# Side-chain requirements of a minibinder against a DUF7793 protein

The target was a DUF7793 domain-containing protein from Cytophagales, and the binder a 66-residue minibinder.

Target sequence: MKFRENEYTTMFVENGILHFYYKEVDVIDLNVAKICVSERLEFSENNEYPCLVDSAKTHNITKEARDYFAKEGNELITANAILVRSSVFKMIVNFFIQINKPAKPTKMFTNKDQALLWLEQFKN

Starting binder sequence: VSLETFDRLERAIMRLSGVDRRRIGRLREMFAALSDDDERREMISLAREIYEYLREGRSPESLFAF

Predicted complex (target, then binder):
Amino acid sequence: MKFRENEYTTMFVENGILHFYYKEVDVIDLNVAKICVSERLEFSENNEYPCLVDSAKTHNITKEARDYFAKEGNELITANAILVRSSVFKMIVNFFIQINKPAKPTKMFTNKDQALLWLEQFKN
Amino acid sequence: VSLETFDRLERAIMRLSGVDRRRIGRLREMFAALSDDDERREMISLAREIYEYLREGRSPESLFAF
């Protein structure tokens, strides 16, 4: 199983799903966001994947970093399943996603197995 | 934290986003169903963040990007 690790993330492909796990980082600013996206794109080797993002250890993401993830961060991704700690965050975000749809299918989960199951439909 | 505080913030989000009022009623019901004050405070905090994104001309889906 191929994997890559840097200061900010661990990533690997398993069963046709890209796993993208954030490490404990105080602040994810625009510079860090660019590194994270660049590392993922290099790791993907021009392949598209549904992506499981583990955000449980993220604490502070700047508005500029979020904008970058929302635009440049979707390259080579067929869908995003995002693991979050807060059921309230999951609830309000999934409500707004239904109304203001992101460029790629995106959904929040508090359960990893449910996230992986949802991603099955977006495999190539 | 009260339903009235959430209602004012919810309506402000609707004006900026153009979301159908029928759909917004679900968000209010979700808030009213929370019994834990910490959860209510978290929901208001997140709604304020969404409002600030909209007021700045940002897309609220950026708040959800990782």

The site centred on a hydrophobic helical stretch of the target comprising V88, F89, M91, I92, F95, F96 and I99. Nearby lay a more polar target helix bearing K63, R66 and D67. In the starting design, the binder's three helices met the hydrophobic stretch, while its C-terminal loop ran past R66 to the target's Y22.

All structures and effects on binding described here came from computation, not from experiment. Each variant was made from the running best and compared with it, and mutations always refer to the binder.

## 1. L27F+M43F

Together, L27F+M43F made the binder stickier toward the target in the prediction. In binder helix 2, L27 had touched the target's I92, F95 and F96, whereas phenylalanine met only F95. In helix 3, F43 kept methionine's contacts with the target's V88 and I92 and added M91. Aromatic rings plausibly suited this nonpolar surface, although neither mutation could be credited alone. Both were carried forward.

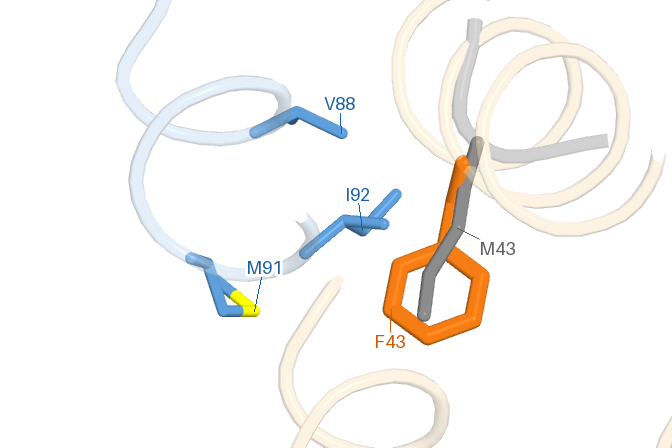
M43F beside the target's V88, M91 and I92, with the old side chain gray, the new one orange and target residues blue. Only one of the repeated predictions is pictured each time, with dashes for its possible hydrogen bonds; only those that persist from model to model count as bonds in the text.

## 2. A65S

Predicted affinity for the A65S variant went up. Like alanine, serine in the C-terminal loop made a backbone hydrogen bond to the target's R66 and rested against F69 and A70, so local contacts did not explain the gain. Elsewhere, binder residues M30, L34 and F66 reached the target's I92, V88 and F89, respectively, while binder R58 lost its salt bridge to D67. A subtle reseating may have been responsible. A65S joined the running best.

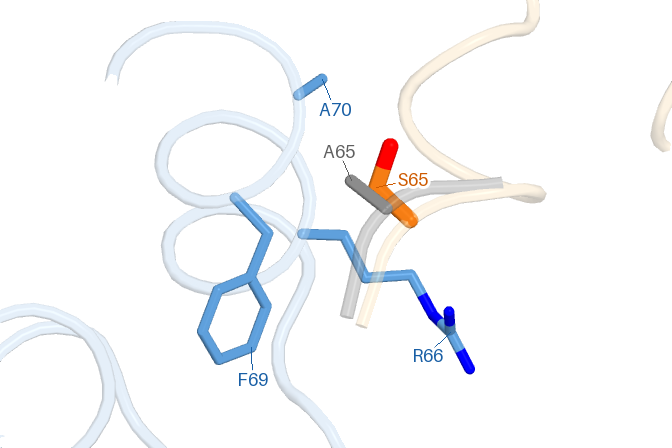
A65S with the target's R66, F69 and A70.

## 3. L46M

The computed outcome of L46M was a large loss of binding. Leucine in binder helix 3 had lain against the target's F89 and I92, but methionine retained only F89, and binder M30 also parted from I92. The flexible, unbranched chain probably filled this space less well than leucine. L46 was retained.

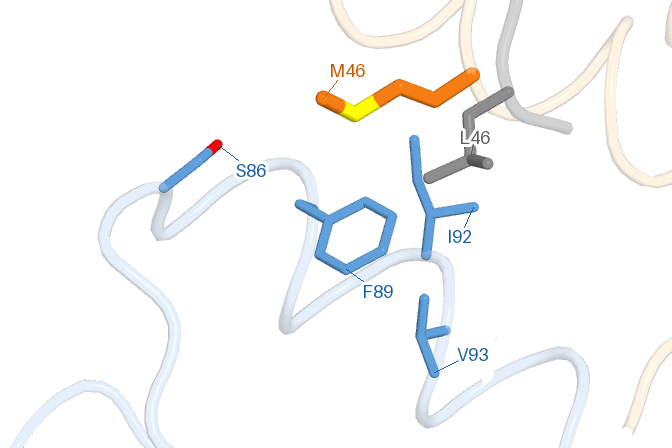
L46M among the target's S86, F89, I92 and V93.

## 4. L46W

Next to the running best, the L46W variant was predicted to bind far worse. Tryptophan still touched the target's F89 and I92, but binder L34, A47 and L54 lost their respective contacts with V88, I92 and F96. The bulky indole may have displaced the surrounding packing. Taken with L46M, this suggested that shape mattered here beyond hydrophobicity, and the mutation was discarded.

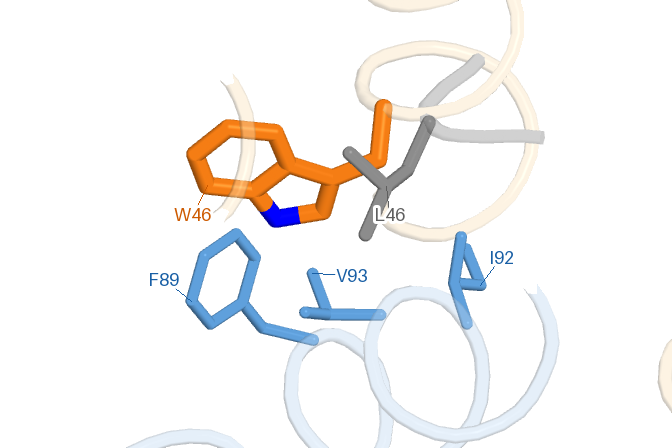
L46W against the target's F89, I92 and V93.

## 5. R58H

With R58H, the target was expected to be held much more weakly. Arginine in the binder's C-terminal loop had sat near the like charge of the target's K63. Histidine instead packed against K63 and D67 and hydrogen-bonded to D67, which looked favorable locally. However, binder M30 and L34 left the target's I92 and V88, and that hydrophobic loss may have outweighed the polar gain. Arginine stayed.

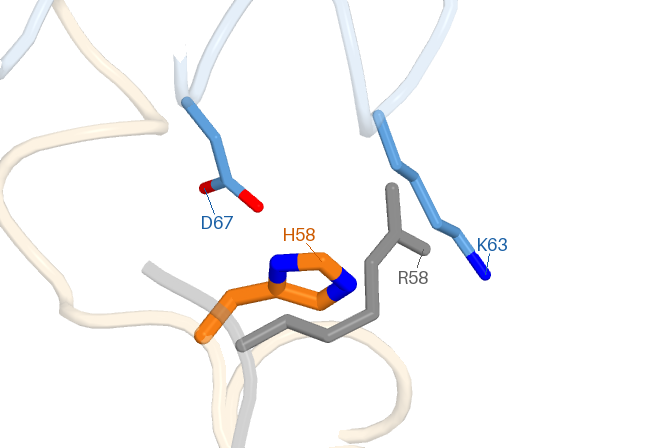
R58H near the target's K63 and D67, with the old binder superimposed on the new pose.

## 6. V19I

V19I rendered the modelled binder less sticky toward the target. Valine, in the loop after binder helix 1, had touched the target's I99, and isoleucine reached F96 as well. Yet binder L54 lost F96, and A47 lost I92. The extra carbon appeared to shift the packing instead of filling a vacancy, and V19I was not kept.

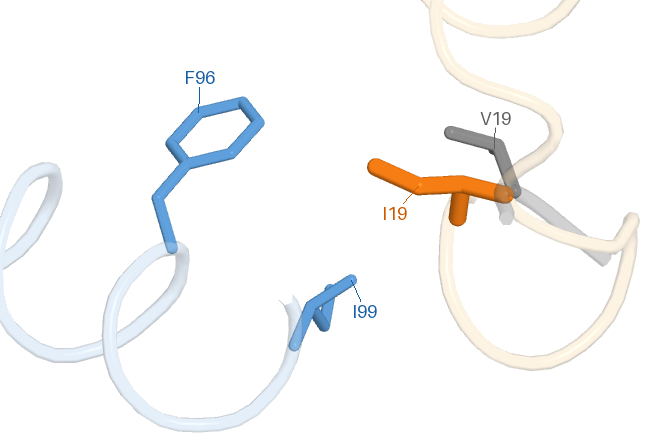
V19I beside the target's F96 and I99, with the old binder overlaid on the new pose.

## 7. F27V

Predicted affinity fell sharply for the F27V variant. Valine still touched the target's F95, as phenylalanine had, but binder M30 and A47 lost I92, and L54 lost F96. Valine offers less surface and is less comfortable in a helix, so the ring may have supported the neighboring packing. New salt bridges to the target's K63 and D67 did not compensate, and F27 remained.

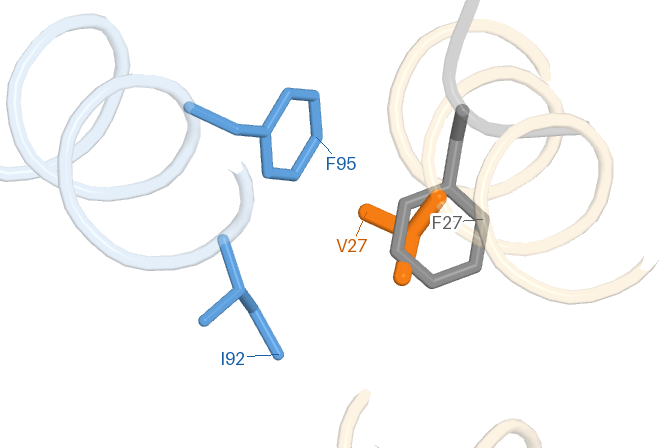
F27V with the target's I92 and F95.

## 8. L46Y

L46Y resulted in a large loss of predicted binding. Tyrosine preserved leucine's contacts with the target's F89 and I92 and added V88, but binder M30 and A47 separated from I92, and L34 from V88. As with tryptophan, a large ring seemed to gain its place at its neighbors' expense. The running best was unchanged.

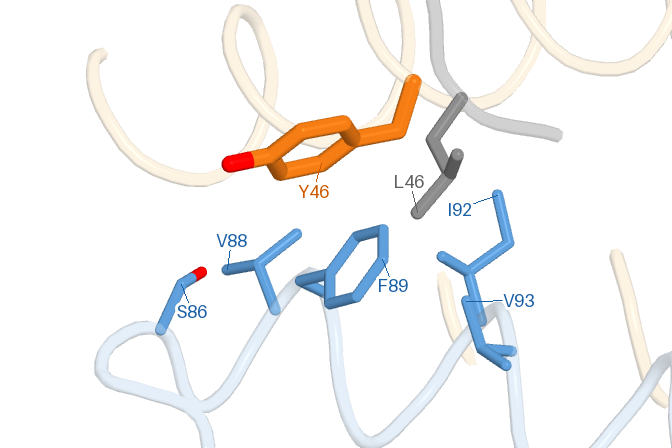
L46Y among the target's V88, F89, I92 and V93.

## 9. E39K

Compared with the running best, the E39K variant bound far worse in the model. Both glutamate and lysine, in binder helix 3, leaned on the target's V88, so the direct contact offered no explanation. Binder L34, A47 and L54 lost hydrophobic contacts, perhaps because the charge reversal disturbed the binder's own helices. E39K was set aside.

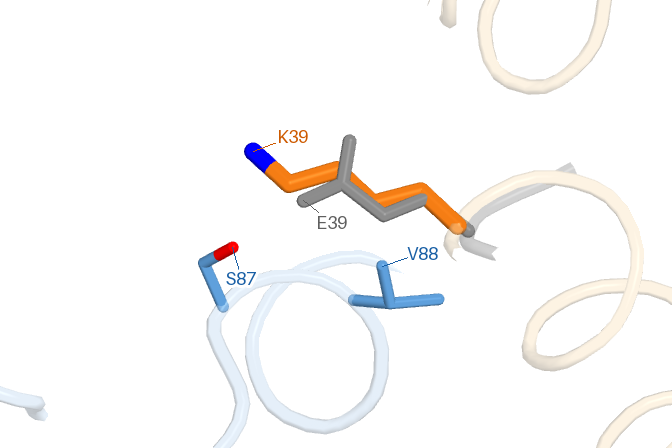
E39K next to the target's S87 and V88.

## 10. F64Y

On introducing F64Y, the target was predicted to be held more tightly. In the running best, this phenylalanine of the C-terminal loop had contacted the target's V93, F96 and I97. Tyrosine kept V93 and I97, gave up F96, and reached F89, P102, T106 and M108. Binder F66 also exchanged the target's F89 for Y22. No hydrogen bond appeared for the hydroxyl, so the gain more likely reflected the longer side chain fitting this pocket more fully. F64Y was carried forward.

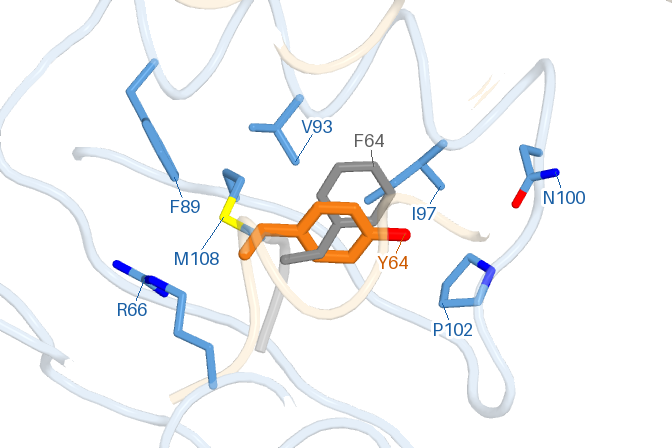
F64Y surrounded by the target's F89, V93, I97, P102 and M108.

## 11. L46Y in the Y64 background

Repeated on the updated running best, L46Y left the binder far less sticky in the prediction. Tyrosine again added the target's V88 to F89 and I92, and binder M30, L34 and A47 again lost their contacts with I92 or V88. The apparent crowding in helix 3 thus persisted despite the altered loop, and leucine was kept.

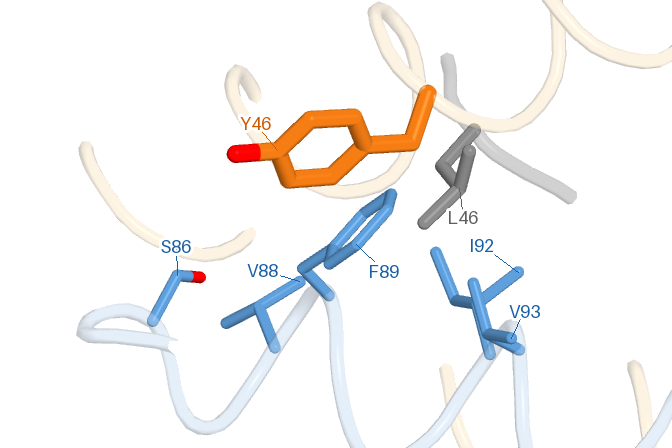
L46Y in the Y64 background, with the target's V88, F89 and I92.

## 12. R58H in the Y64 background

Predicted affinity for this R58H variant went down steeply. Histidine once more replaced the like-charge approach to the target's K63 with packing and a hydrogen bond to D67. Binder M14 and R26 gained contact with the target's F95, but M30, L46 and A47 all lost I92. In both backgrounds, then, tidier local chemistry accompanied poorer coverage of I92, a plausible cause of the decline. R58H was not adopted.

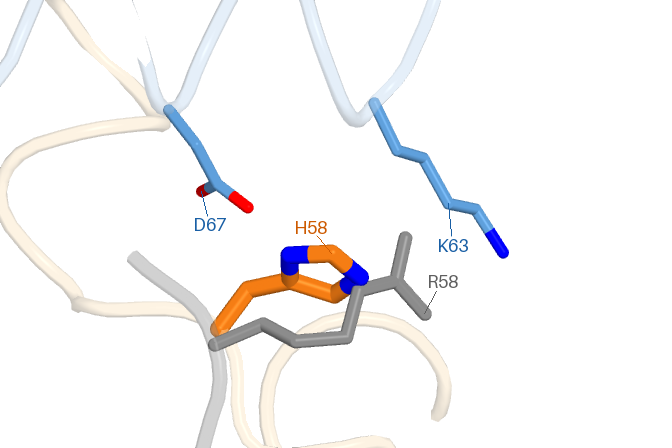
R58H in the Y64 background beside the target's K63 and D67, with the old binder superimposed on the new pose.

## 13. S62N

The modelled outcome of S62N was a loss of binding. Serine in the C-terminal loop had nestled against the target's R66 and D67 and hydrogen-bonded to D67. Asparagine kept that bond and the R66 contact but no longer packed against D67. Binder E61 lost the target's A70, and Y64 lost P102 and T106, suggesting that the larger residue nudged the loop out of place. Serine was retained.

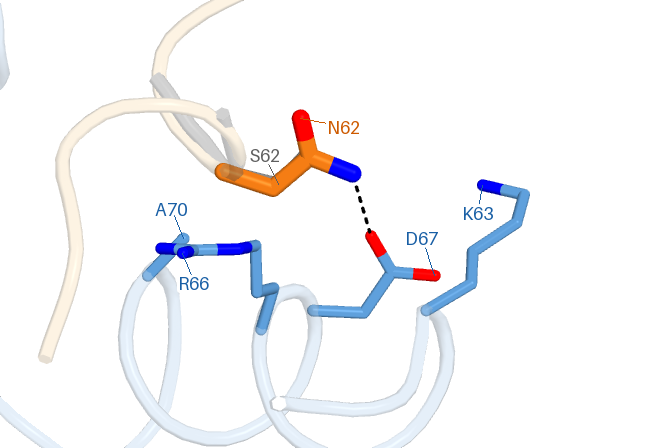
S62N with the target's K63, R66, D67 and A70.

## 14. M30L

The M30L variant was predicted to bind about as well as the running best. Methionine in binder helix 2 had spanned the target's M91, I92 and F95, whereas leucine touched only M91. Nothing else at the interface changed, so methionine's longer reach seemed dispensable when the surrounding packing held. With no advantage, M30L was not carried forward.

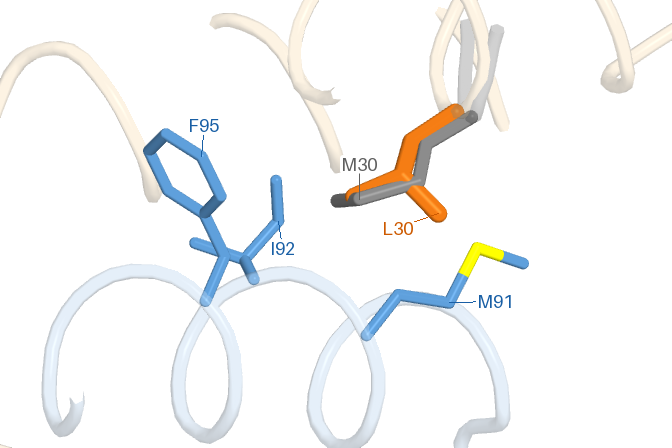
M30L facing the target's M91, I92 and F95.

## 15. Y53F

Had Y53F been adopted, the predicted hold on the target would have been much weaker. Tyrosine in binder helix 3 had only grazed the target's K63, while phenylalanine lay against both K63 and R66. Meanwhile, binder M30 and A47 lost the target's I92, and L34 lost V88. Removing the hydroxyl may have drawn the binder toward the polar helix at the expense of the hydrophobic one. Y53 stayed.

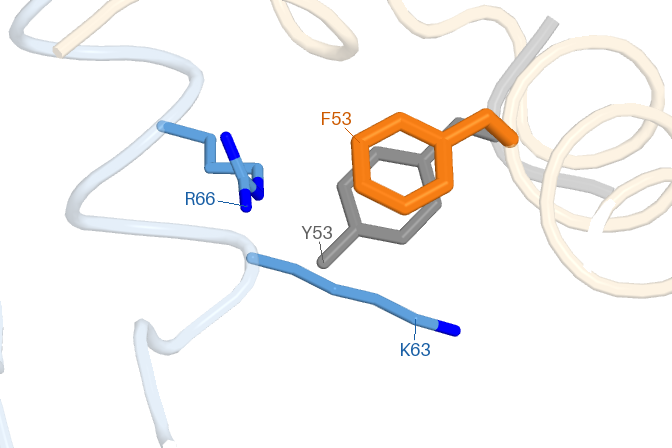
Y53F near the target's K63 and R66, with the old binder overlaid on the new pose.

## 16. V19L

V19L made the binder much less sticky toward the target, according to the model. Leucine added the target's F95 to valine's contact with I99, but binder I13 and L54 lost F96, and A47 lost I92. Both enlargements of this loop residue had therefore disturbed packing nearby, implying that valine was already the better size. It was retained.

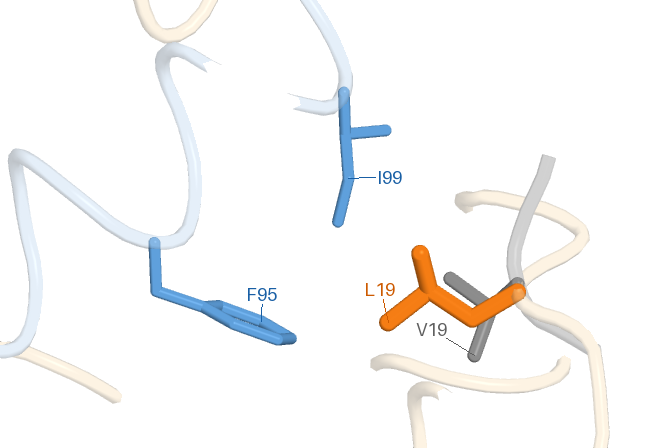
V19L beside the target's F95 and I99, with the old binder superimposed on the new pose.

## 17. M30I

Computed affinity dropped markedly for the M30I variant. Isoleucine kept the target's M91 and F95 but lost I92, which could hardly be the whole explanation, since leucine had lost it without penalty. Unlike leucine, isoleucine also cost binder L34, A47 and L54 their contacts with V88, I92 and F96. Branching next to the backbone may have fitted poorly in helix 2, and the mutation was dropped.

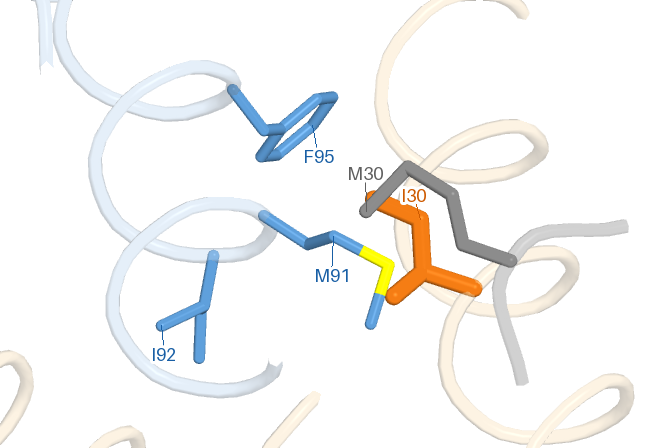
M30I facing the target's M91, I92 and F95.

## 18. E39V

E39V led to a predicted loss of binding. Glutamate had rested on the target's V88, but the shorter valine scarcely reached it, and binder L34 lost V88 too. Because lysine had been long enough and still fared poorly, glutamate's charge probably mattered in addition to any benefit of reach, although it formed no salt bridge with the target. E39 was kept.

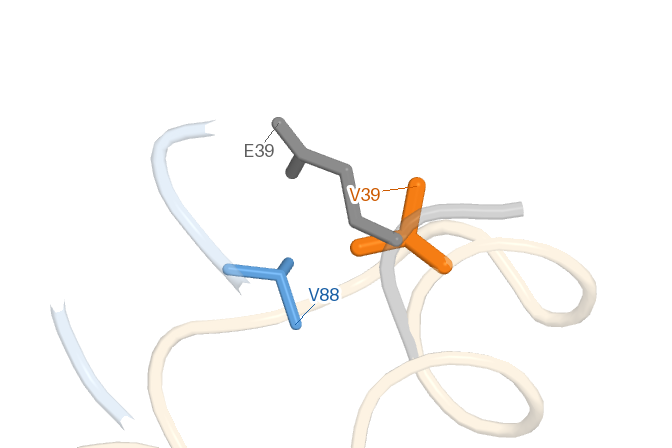
E39V next to the target's V88.

## 19. S62D

Relative to the running best, the S62D variant was expected to bind worse. Aspartate still touched the target's R66, but replaced serine's hydrogen bond to D67 with a close approach of negative charges. Binder E61 lost the target's A70 and N74, and Y64 lost T106. Since neutral asparagine had also been unfavorable, size probably contributed alongside repulsion. S62D was not adopted.

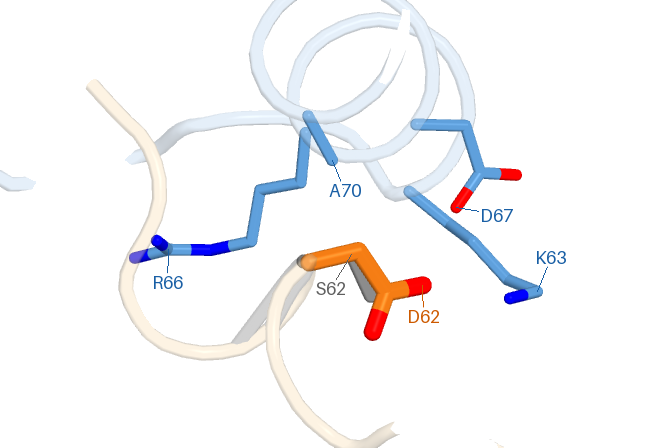
S62D with the target's K63, R66, D67 and A70.

## The resulting design and what the target favored

The best design overall carried L27F+M43F+A65S+F64Y. It was predicted to bind far better than the starting design, and its interface was modelled with confidence.

Final binder sequence: VSLETFDRLERAIMRLSGVDRRRIGRFREMFAALSDDDERREFISLAREIYEYLREGRSPESLYSF

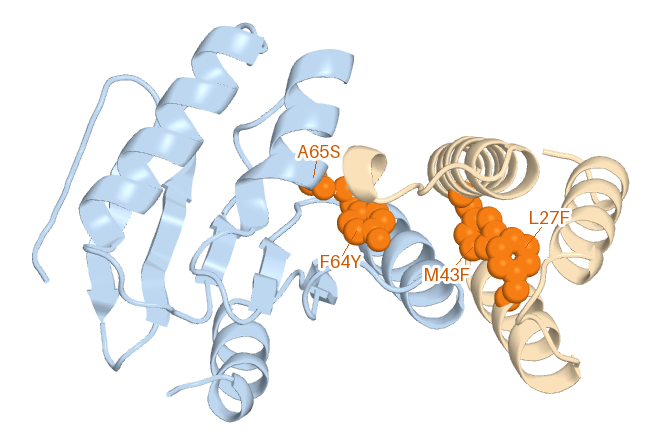
The whole final complex, with the target pale blue, the binder pale orange and the side chains that differ from the start shown as orange spheres.

The predictions favored close-fitting coverage of the target's hydrophobic stretch, especially V88, I92 and F96. On the binder, this meant leucine at 46, valine at 19, methionine or leucine at 30, and phenylalanines at 27 and 43, which were introduced only as a pair. Binder L34, A47 and L54 were never mutated, but their contacts repeatedly disappeared in weaker variants. At the edge beside V88, glutamate was preferred at binder position 39.

In the binder's C-terminal loop, the predictions favored tyrosine at 64, reaching toward the target's P102, T106 and M108, and serines at 62 and 65, the former hydrogen-bonded to D67. Backbone hydrogen bonds to the target's R66 and Y22 completed this part of the interface.

The models disfavored aromatic rings or methionine at binder position 46, larger residues at 19 and 62, valine at 27, isoleucine at 30, and lysine or valine at 39. Binder Y53 and R58 were better left in place, despite unpromising local contacts. Across these variants, new contacts around the target's K63 and D67 did not make up for disturbed hydrophobic packing.